The target is a DUF3363 domain-containing protein from Alphaproteobacteria, and the sequence considered here may represent a single domain of it. Its binding site combines a stretch of β-strand with neighbouring helices and loops.

Target sequence: MLKKLERQEVSKVADKLSEKLGKQYIPTATGDSINGTYTKPIELASGRYAIIEQSKEFNLVPWRSVLERSRNQLVTGKVGGSGISWQIGKRRGIGR

The binder is a nanobody of 125 residues, with this starting sequence: QVQLVESGGGLVQAGGSLRLSCAASGSTISTYDMGWYRQAPGKQRELVAAINTEGSTNYADSVKGRFTISRGNAKNTVYLQMNSLSVEDTAVYYCAATEFWGSAVPTHEGSYDYWGQGTQVTVSS

Folding the sequences together gives this model.
Amino acid sequence: MLKKLERQEVSKVADKLSEKLGKQYIPTATGDSINGTYTKPIELASGRYAIIEQSKEFNLVPWRSVLERSRNQLVTGKVGGSGISWQIGKRRGIGR
Amino acid sequence: QVQLVESGGGLVQAGGSLRLSCAASGSTISTYDMGWYRQAPGKQRELVAAINTEGSTNYADSVKGRFTISRGNAKNTVYLQMNSLSVEDTAVYYCAATEFWGSAVPTHEGSYDYWGQGTQVTVSS
Repeated sequence: MLKKLERQEVSKVADKLSEKLGKQYIPTATGDSINGTYTKPIELASGRYAIIEQSKEFNLVPWRSVLERSRNQLVTGKVGGSGISWQIGKRRGIGR
Repeated sequence: QVQLVESGGGLVQAGGSLRLSCAASGSTISTYDMGWYRQAPGKQRELVAAINTEGSTNYADSVKGRFTISRGNAKNTVYLQMNSLSVEDTAVYYCAATEFWGSAVPTHEGSYDYWGQGTQVTVSS
């Protein structure tokens, strides 16, 4: 019951965000890789989520404190059975 | 899209009271979650109080019972009534706003998109 209500809340918020951002919401599943920019947290009744944006798409994923060091930066995560494993701070080097 | 300007700060003796105002322009605050944050010298900015569009509130433990956040939607203003002030309340106080996305009262400062420039509150002993 709670996970069903959580999914319904996230879906409703994702529709609003999709309209505002002009991007498609992509739900996550175990085994997925998530690559994008962590732009901001959003606080829902079911919990705090992170918005991860790509050029035409976005994800809403459970927020973790480790993400805050990479606000507005590229993050990479792998969705597993117990949550998302984040690799933070991975950026392509710019030699100058 | 919303601009926020704080006022009402100043010097007050311990045990005194102040009322801070945050006037908004550019958009009505009726669809925004609003918050007050403060930052003392050398410390991280911290939540003081927040209020969502439905009137639900959240307060830092250190201010519960002494501070009250409220909305004046007709004046497009949010207020912070601060009673029983102590020297530990000395800080720059910031008003913050974010569009309503969910039903929770936002407490993470990163959830807030719009910020005022701050008003100084100094409590003397």

Residues are numbered sequentially along each chain, without an antibody numbering scheme. On the target, the strand runs through Lys40 to Leu44, with Arg48 nearby, and a helical surface presents Val13, Leu17 and Lys20. The nanobody engages the site through its third complementarity-determining region (CDR3), where every substitution below lies. All structures and binding effects described here are computed predictions, not experimental measurements. Each candidate is compared with the parent sequence, meaning the best design up to that point.

The first candidate, S103R, replaces a serine that only grazes target Ala45. Predicted binding is essentially unchanged, and the parent sequence is kept. The arginine cannot be placed reliably, so the contacts do not show how its bulk is accommodated.

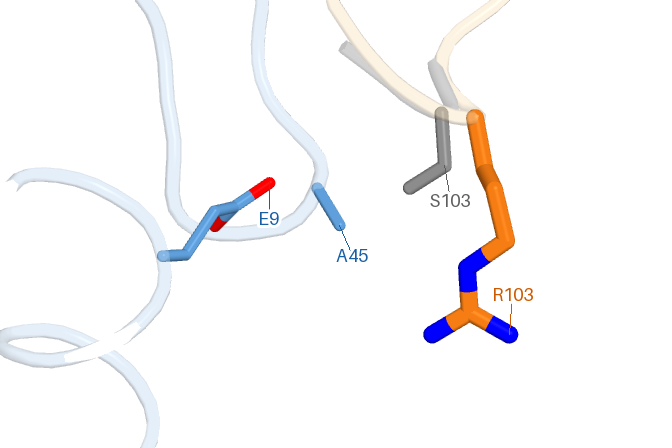
Close-up of S103R, with the old side chain in gray, the new one in orange and target Glu9 and Ala45 in blue. These views use one predicted model apiece and draw its polar contacts as dashes; the text goes by what most predictions agree on, which may be fewer bonds.

S103G removes the side chain of the same serine beside target Ala45. This candidate is predicted to bind about as well as the parent sequence, and serine stays. The glycine lightly contacts target Glu9, and binder His108 gains a hydrogen bond to target Glu68. Both results suggest that the side chain at 103 matters little at this stage.

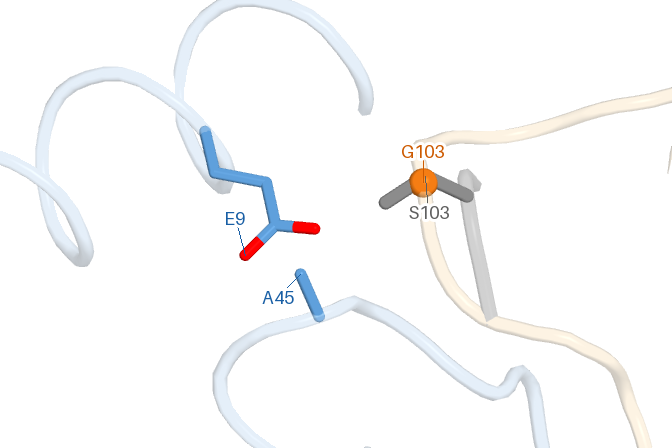
Close-up of S103G with target Glu9 and Ala45.

Binder Asp113 forms a salt bridge with target Lys40, and D113W exchanges it for a large aromatic residue. The substitution makes no appreciable difference to predicted binding and is not retained. The tryptophan's position is uncertain. Its broad ring might compensate for the lost charge pair, but no dependable contact confirms this.

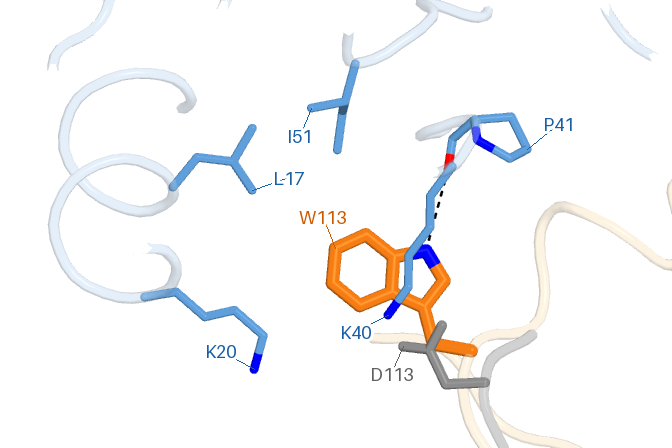
Close-up of D113W with target Leu17, Lys20, Lys40, Pro41 and Ile51.

D113I puts a branched aliphatic residue in place of the same partner of target Lys40. The candidate is a poorer predicted binder and is set aside. Although its geometry is unresolved, isoleucine cannot form a salt bridge, and it may offer less compensating surface than tryptophan.

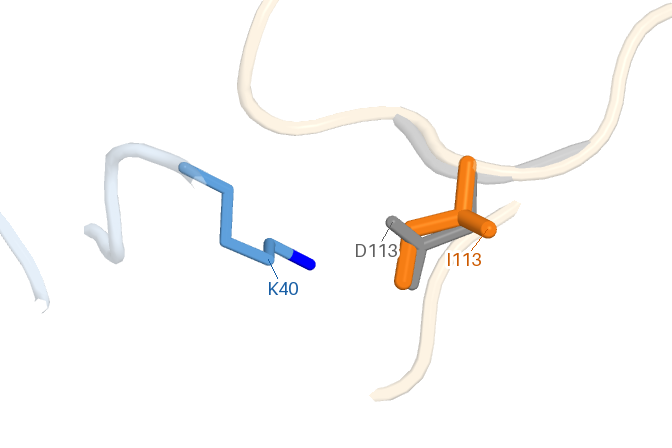
Close-up of D113I, laid onto the pose of the parent sequence, with target Lys40.

W101L reduces the size of a residue that lies against Lys16, Leu17 and Lys20 on the target helix. It is predicted to strengthen binding, and this candidate becomes the parent sequence. Leu101 keeps the contact with target Leu17. Elsewhere, binder Ala104 now meets target Leu44 and binder Ser111 hydrogen-bonds to the backbone of target Pro41, while binder Thr107 and His108 lose their backbone hydrogen bonds to target Glu43. The smaller side chain may allow the loop to settle differently along the strand.

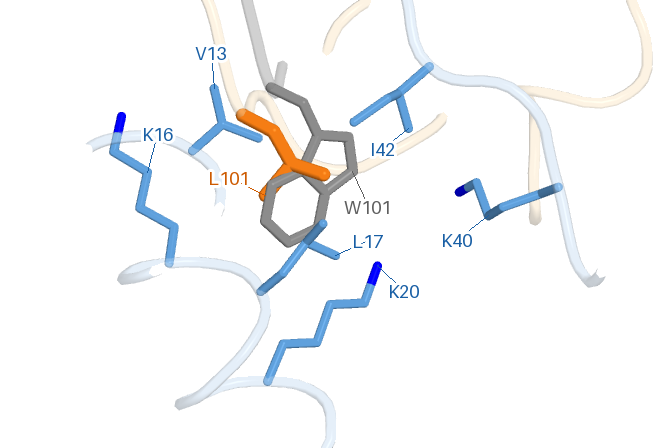
Close-up of W101L with target Val13, Lys16, Leu17, Lys20, Lys40 and Ile42.

V105K introduces a positive charge at a valine that makes marginal contact with target Glu43. The candidate is predicted to bind worse and is dropped. The lysine has no well-defined placement, so there is no evidence that it pairs with the glutamate. A nearby opposite charge does not guarantee a useful salt bridge.

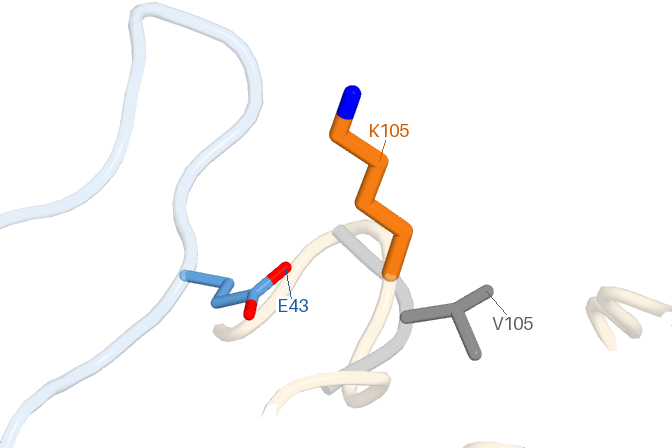
Close-up of V105K with target Glu43.

In the current parent sequence, binder Asp113 pairs with both Lys20 and Lys40 of the target. D113R reverses its charge and is predicted to weaken binding greatly, so aspartate remains. No reliable geometry emerges, but repulsion from the lysines would plausibly make arginine more costly than either uncharged replacement.

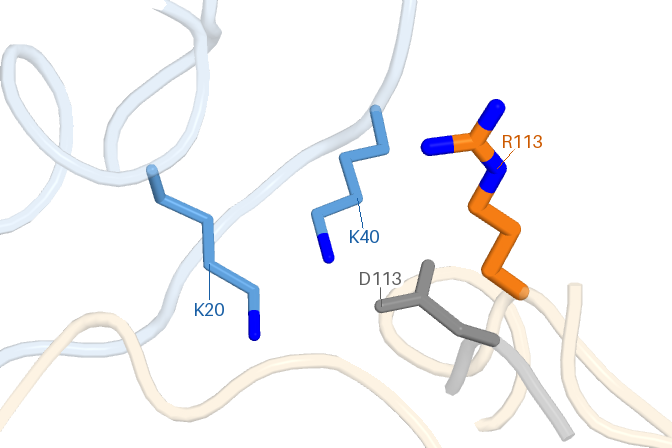
Close-up of D113R with target Lys20 and Lys40.

V105Y places an aromatic ring where valine skims target Glu43. The result is a poorer predicted binder, which is not carried forward. The tyrosine is not placed with confidence, and the contacts leave the loss unexplained. Since lysine also fares worse, the compact, β-branched valine may help to shape the loop.

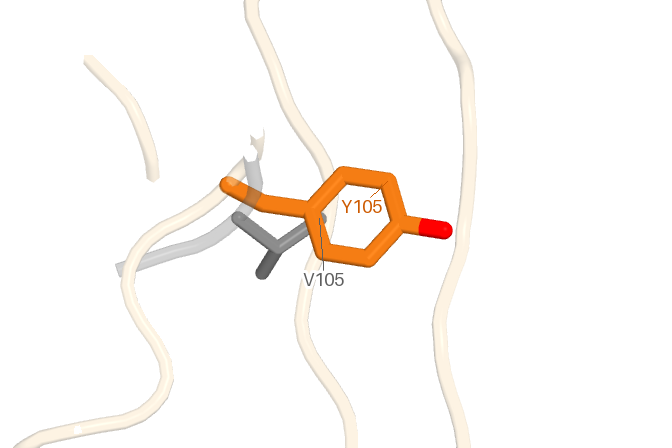
Close-up of V105Y, with no target residue near enough to be drawn.

Binder Ser111 hydrogen-bonds through its backbone to target Lys40 and through its hydroxyl to the backbone of target Pro41. With S111D, the nanobody is predicted to bind far worse, and serine is kept. The new arrangement is uncertain, but a carboxylate cannot donate a hydrogen bond as a hydroxyl does, and it would probably sit poorly against a backbone carbonyl.

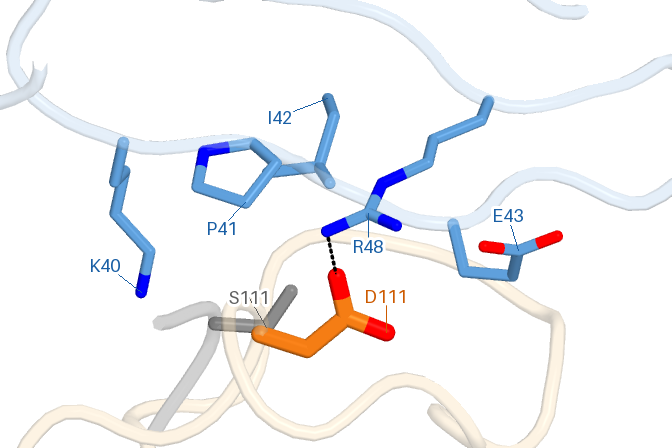
Close-up of S111D with target Lys40, Pro41, Ile42, Glu43 and Arg48.

G110Y adds a large side chain to a glycine whose backbone hydrogen-bonds to target Arg71. Predicted binding stays about level, and the parent sequence stands. Tyr110 rests against target Pro41, Glu68 and Arg71, and binder Ser103 gains contact with target Leu44. The added packing may merely offset the loss of the hydrogen bond and of glycine's conformational freedom.

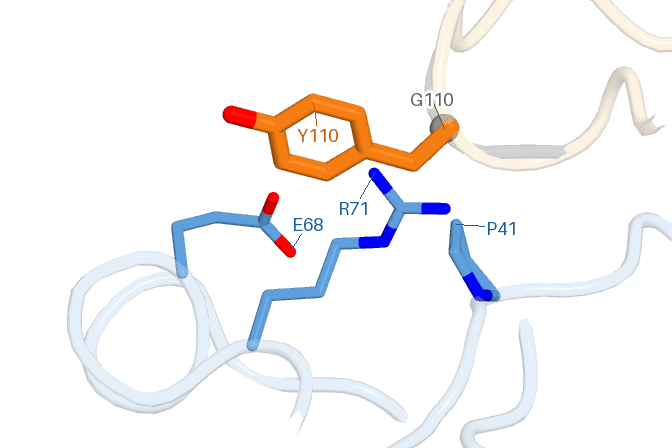
Close-up of G110Y with target Pro41, Glu68 and Arg71.

H108R alters a histidine nestled among target Pro41, Arg48, Trp63 and Glu68. This candidate is a much poorer predicted binder and is discarded. The arginine cannot be located reliably. A compact, largely neutral ring probably suits this niche better than a long cation, which could be repelled by target Arg48.

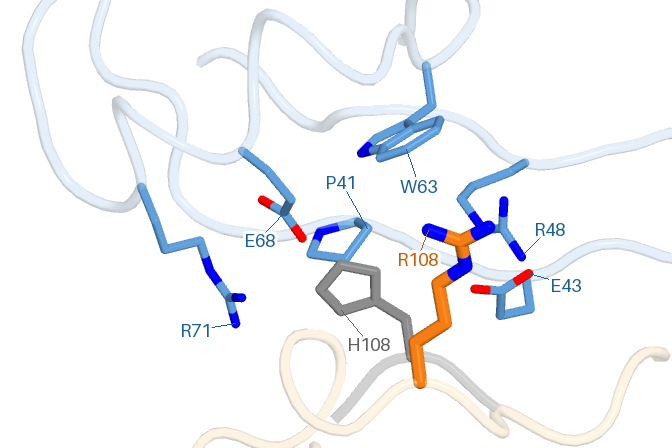
Close-up of H108R with target Pro41, Glu43, Arg48, Trp63, Glu68 and Arg71.

G102R replaces a glycine in slight contact with target Val13. It is predicted to weaken binding severely, and glycine is retained. Without a dependable structure the cause remains open: there may be no room for arginine beside the helix, or the loop may need a backbone conformation that favors glycine.

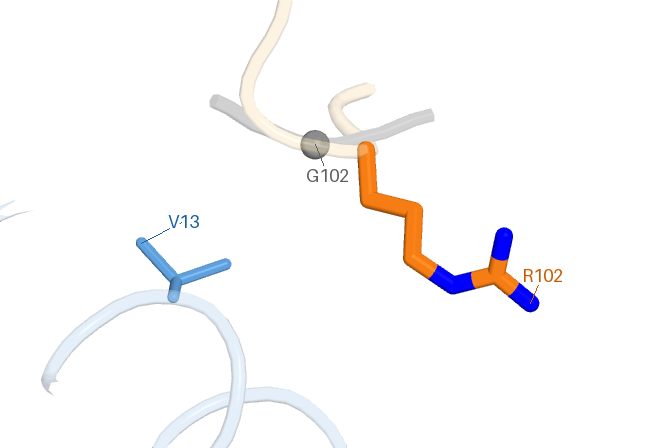
Close-up of G102R with target Val13.

P106Q exchanges a proline at the fringe of target Glu43 for a flexible amide. The candidate is predicted to bind far better and becomes the parent sequence. Gln106 lies against target Glu43 and hydrogen-bonds to its backbone. Binder Thr107 also gains a hydrogen bond to that glutamate, and binder Leu101 reaches target Ile42. The gain probably reflects an amide that can bond to the strand backbone as proline cannot, perhaps helped by release of proline's constraint on the loop.

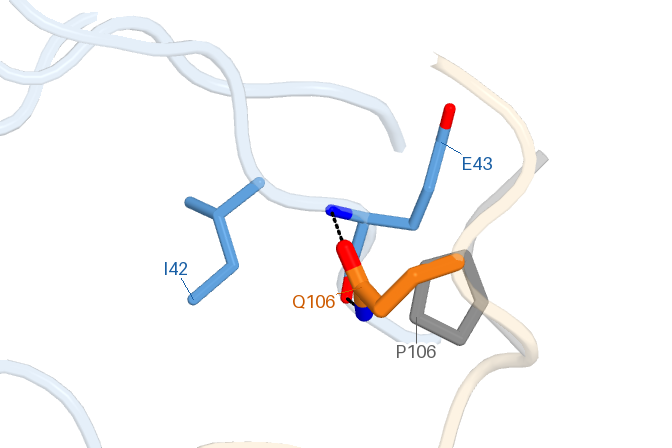
Close-up of P106Q with target Ile42 and Glu43.

Q106F substitutes an aromatic ring for the glutamine now bonded to the backbone of target Glu43. It is predicted to weaken binding sharply, so Gln106 stays. The ring's position is undetermined, but its inability to make that hydrogen bond supports the inference that this position needs polar chemistry more than bulk.

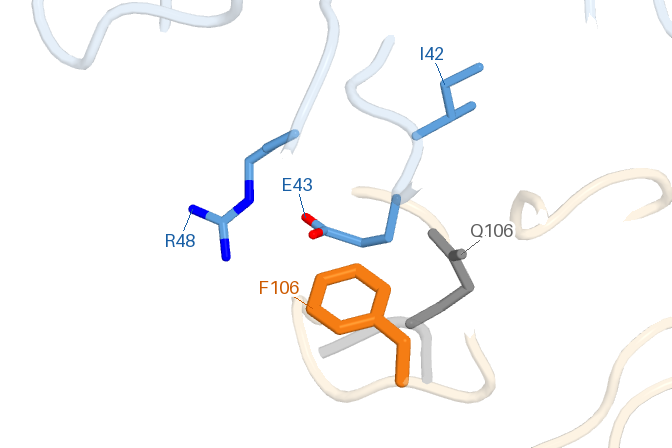
Close-up of Q106F with target Ile42, Glu43 and Arg48.

S111D is next made in the parent sequence containing Gln106, where the serine still hydrogen-bonds to target Lys40 and Pro41. The candidate is again a far poorer predicted binder and is not kept. The aspartate remains unresolved, but the same result in both backgrounds suggests a local preference for the small, neutral hydroxyl.

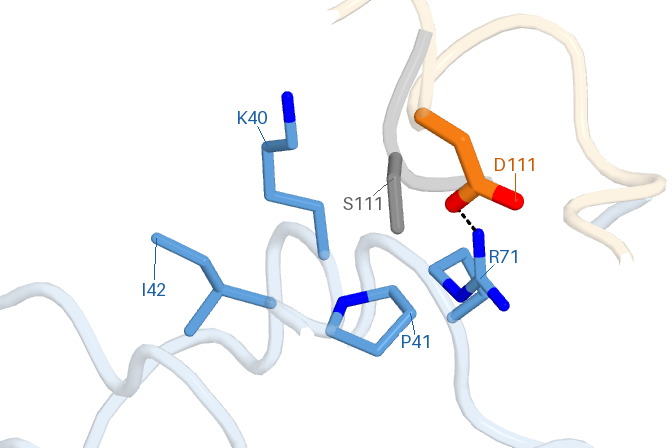
Close-up of S111D with target Lys40, Pro41, Ile42 and Arg71.

G110R changes a glycine that now only brushes target Lys40, Pro41 and Arg71. The nanobody is predicted to bind worse, and glycine remains. Arg110 contacts target Pro41 and Arg71, bringing like charges together. Binder Glu99 and Ser103 gain packing with target Lys20 and Ile42, respectively, and binder Ala104 gains a main-chain hydrogen bond with target Glu43. However, binder Thr107 loses its hydrogen bond to target Arg48, and binder His108 its packing with target Glu68. Because tyrosine is tolerated in an earlier background, charge is a likelier cause than size.

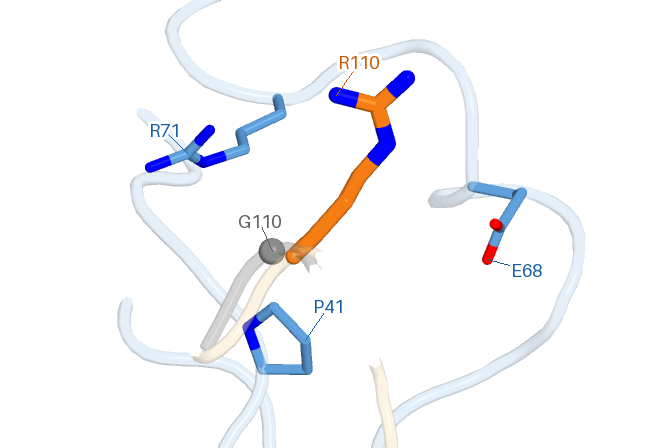
Close-up of G110R with target Pro41, Glu68 and Arg71.

L101Q introduces a polar side chain where leucine sits against target Lys16 and Ile42. This candidate is a better predicted binder and takes over as the parent sequence. Gln101 makes only glancing contact with target Val13, Leu17, Lys20 and Ile42, but its neighbour Phe100 now packs against target Leu17, Lys20 and Leu21. Binder Glu99 loses its salt bridge to target Lys20, and binder His108 loses its hydrogen bond and packing with target Glu68. As with W101L, the benefit may be indirect, here by letting the phenylalanine occupy the hydrophobic face of the helix.

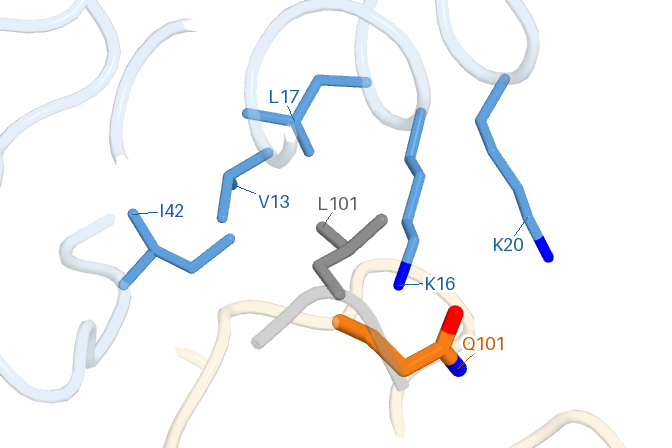
Close-up of L101Q with target Val13, Lys16, Leu17, Lys20 and Ile42.

E99Y replaces a glutamate that now hydrogen-bonds to target Lys20 through its backbone. The substitution is predicted to weaken binding greatly and is not adopted. Tyr99 leans on that lysine and binder Thr98 gains a hydrogen bond to target Lys40, but binder Phe100 loses its packing with target Lys20, Leu21 and Lys40. The tyrosine appears to displace its neighbour, and removing a negative charge near the lysines may add to the cost.

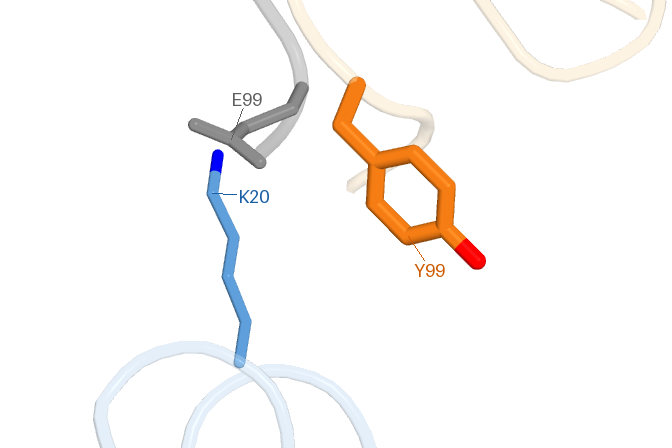
Close-up of E99Y with target Lys20.

The best design overall is therefore the L101Q candidate, which differs from the start by W101Q and P106Q. It is predicted to bind far better than the starting nanobody, and its interface is modelled with confidence.

Final sequence: QVQLVESGGGLVQAGGSLRLSCAASGSTISTYDMGWYRQAPGKQRELVAAINTEGSTNYADSVKGRFTISRGNAKNTVYLQMNSLSVEDTAVYYCAATEFQGSAVQTHEGSYDYWGQGTQVTVSS

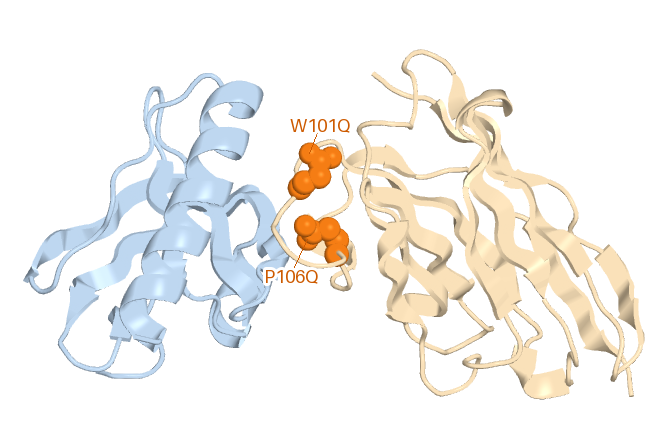
The whole final complex, with the target in pale blue, the binder in pale orange and the side chains that differ from the start as orange spheres.

Against this target, the predictions favor a CDR3 that hydrogen-bonds along the strand while covering the adjacent helix. Binder Ser103 and Ala104 pair their backbones with that of target Glu43, and the serine also bonds to target Glu9 and Ala45. Neutral polar side chains extend this network: Gln106 bonds to the backbone of target Glu43, Thr107 to target Glu43 and Arg48, and Ser111 to the backbone of target Pro41. The aromatic Phe100 covers target Leu17 and Leu21, with glutamine preferred over leucine or tryptophan beside it at 101. The compact ring of binder His108 fits against target Pro41 and Arg48, and the acidic Asp113 complements target Lys40, although tryptophan is tolerated there in the starting design.

The predictions disfavor arginine at binder positions 108, 110 and 113, all near basic target residues, as well as aspartate at 111 and the aromatic replacements tried at 99 and 106. They also favor keeping binder Gly102 and Val105, whose sparse contacts do not make them free to change.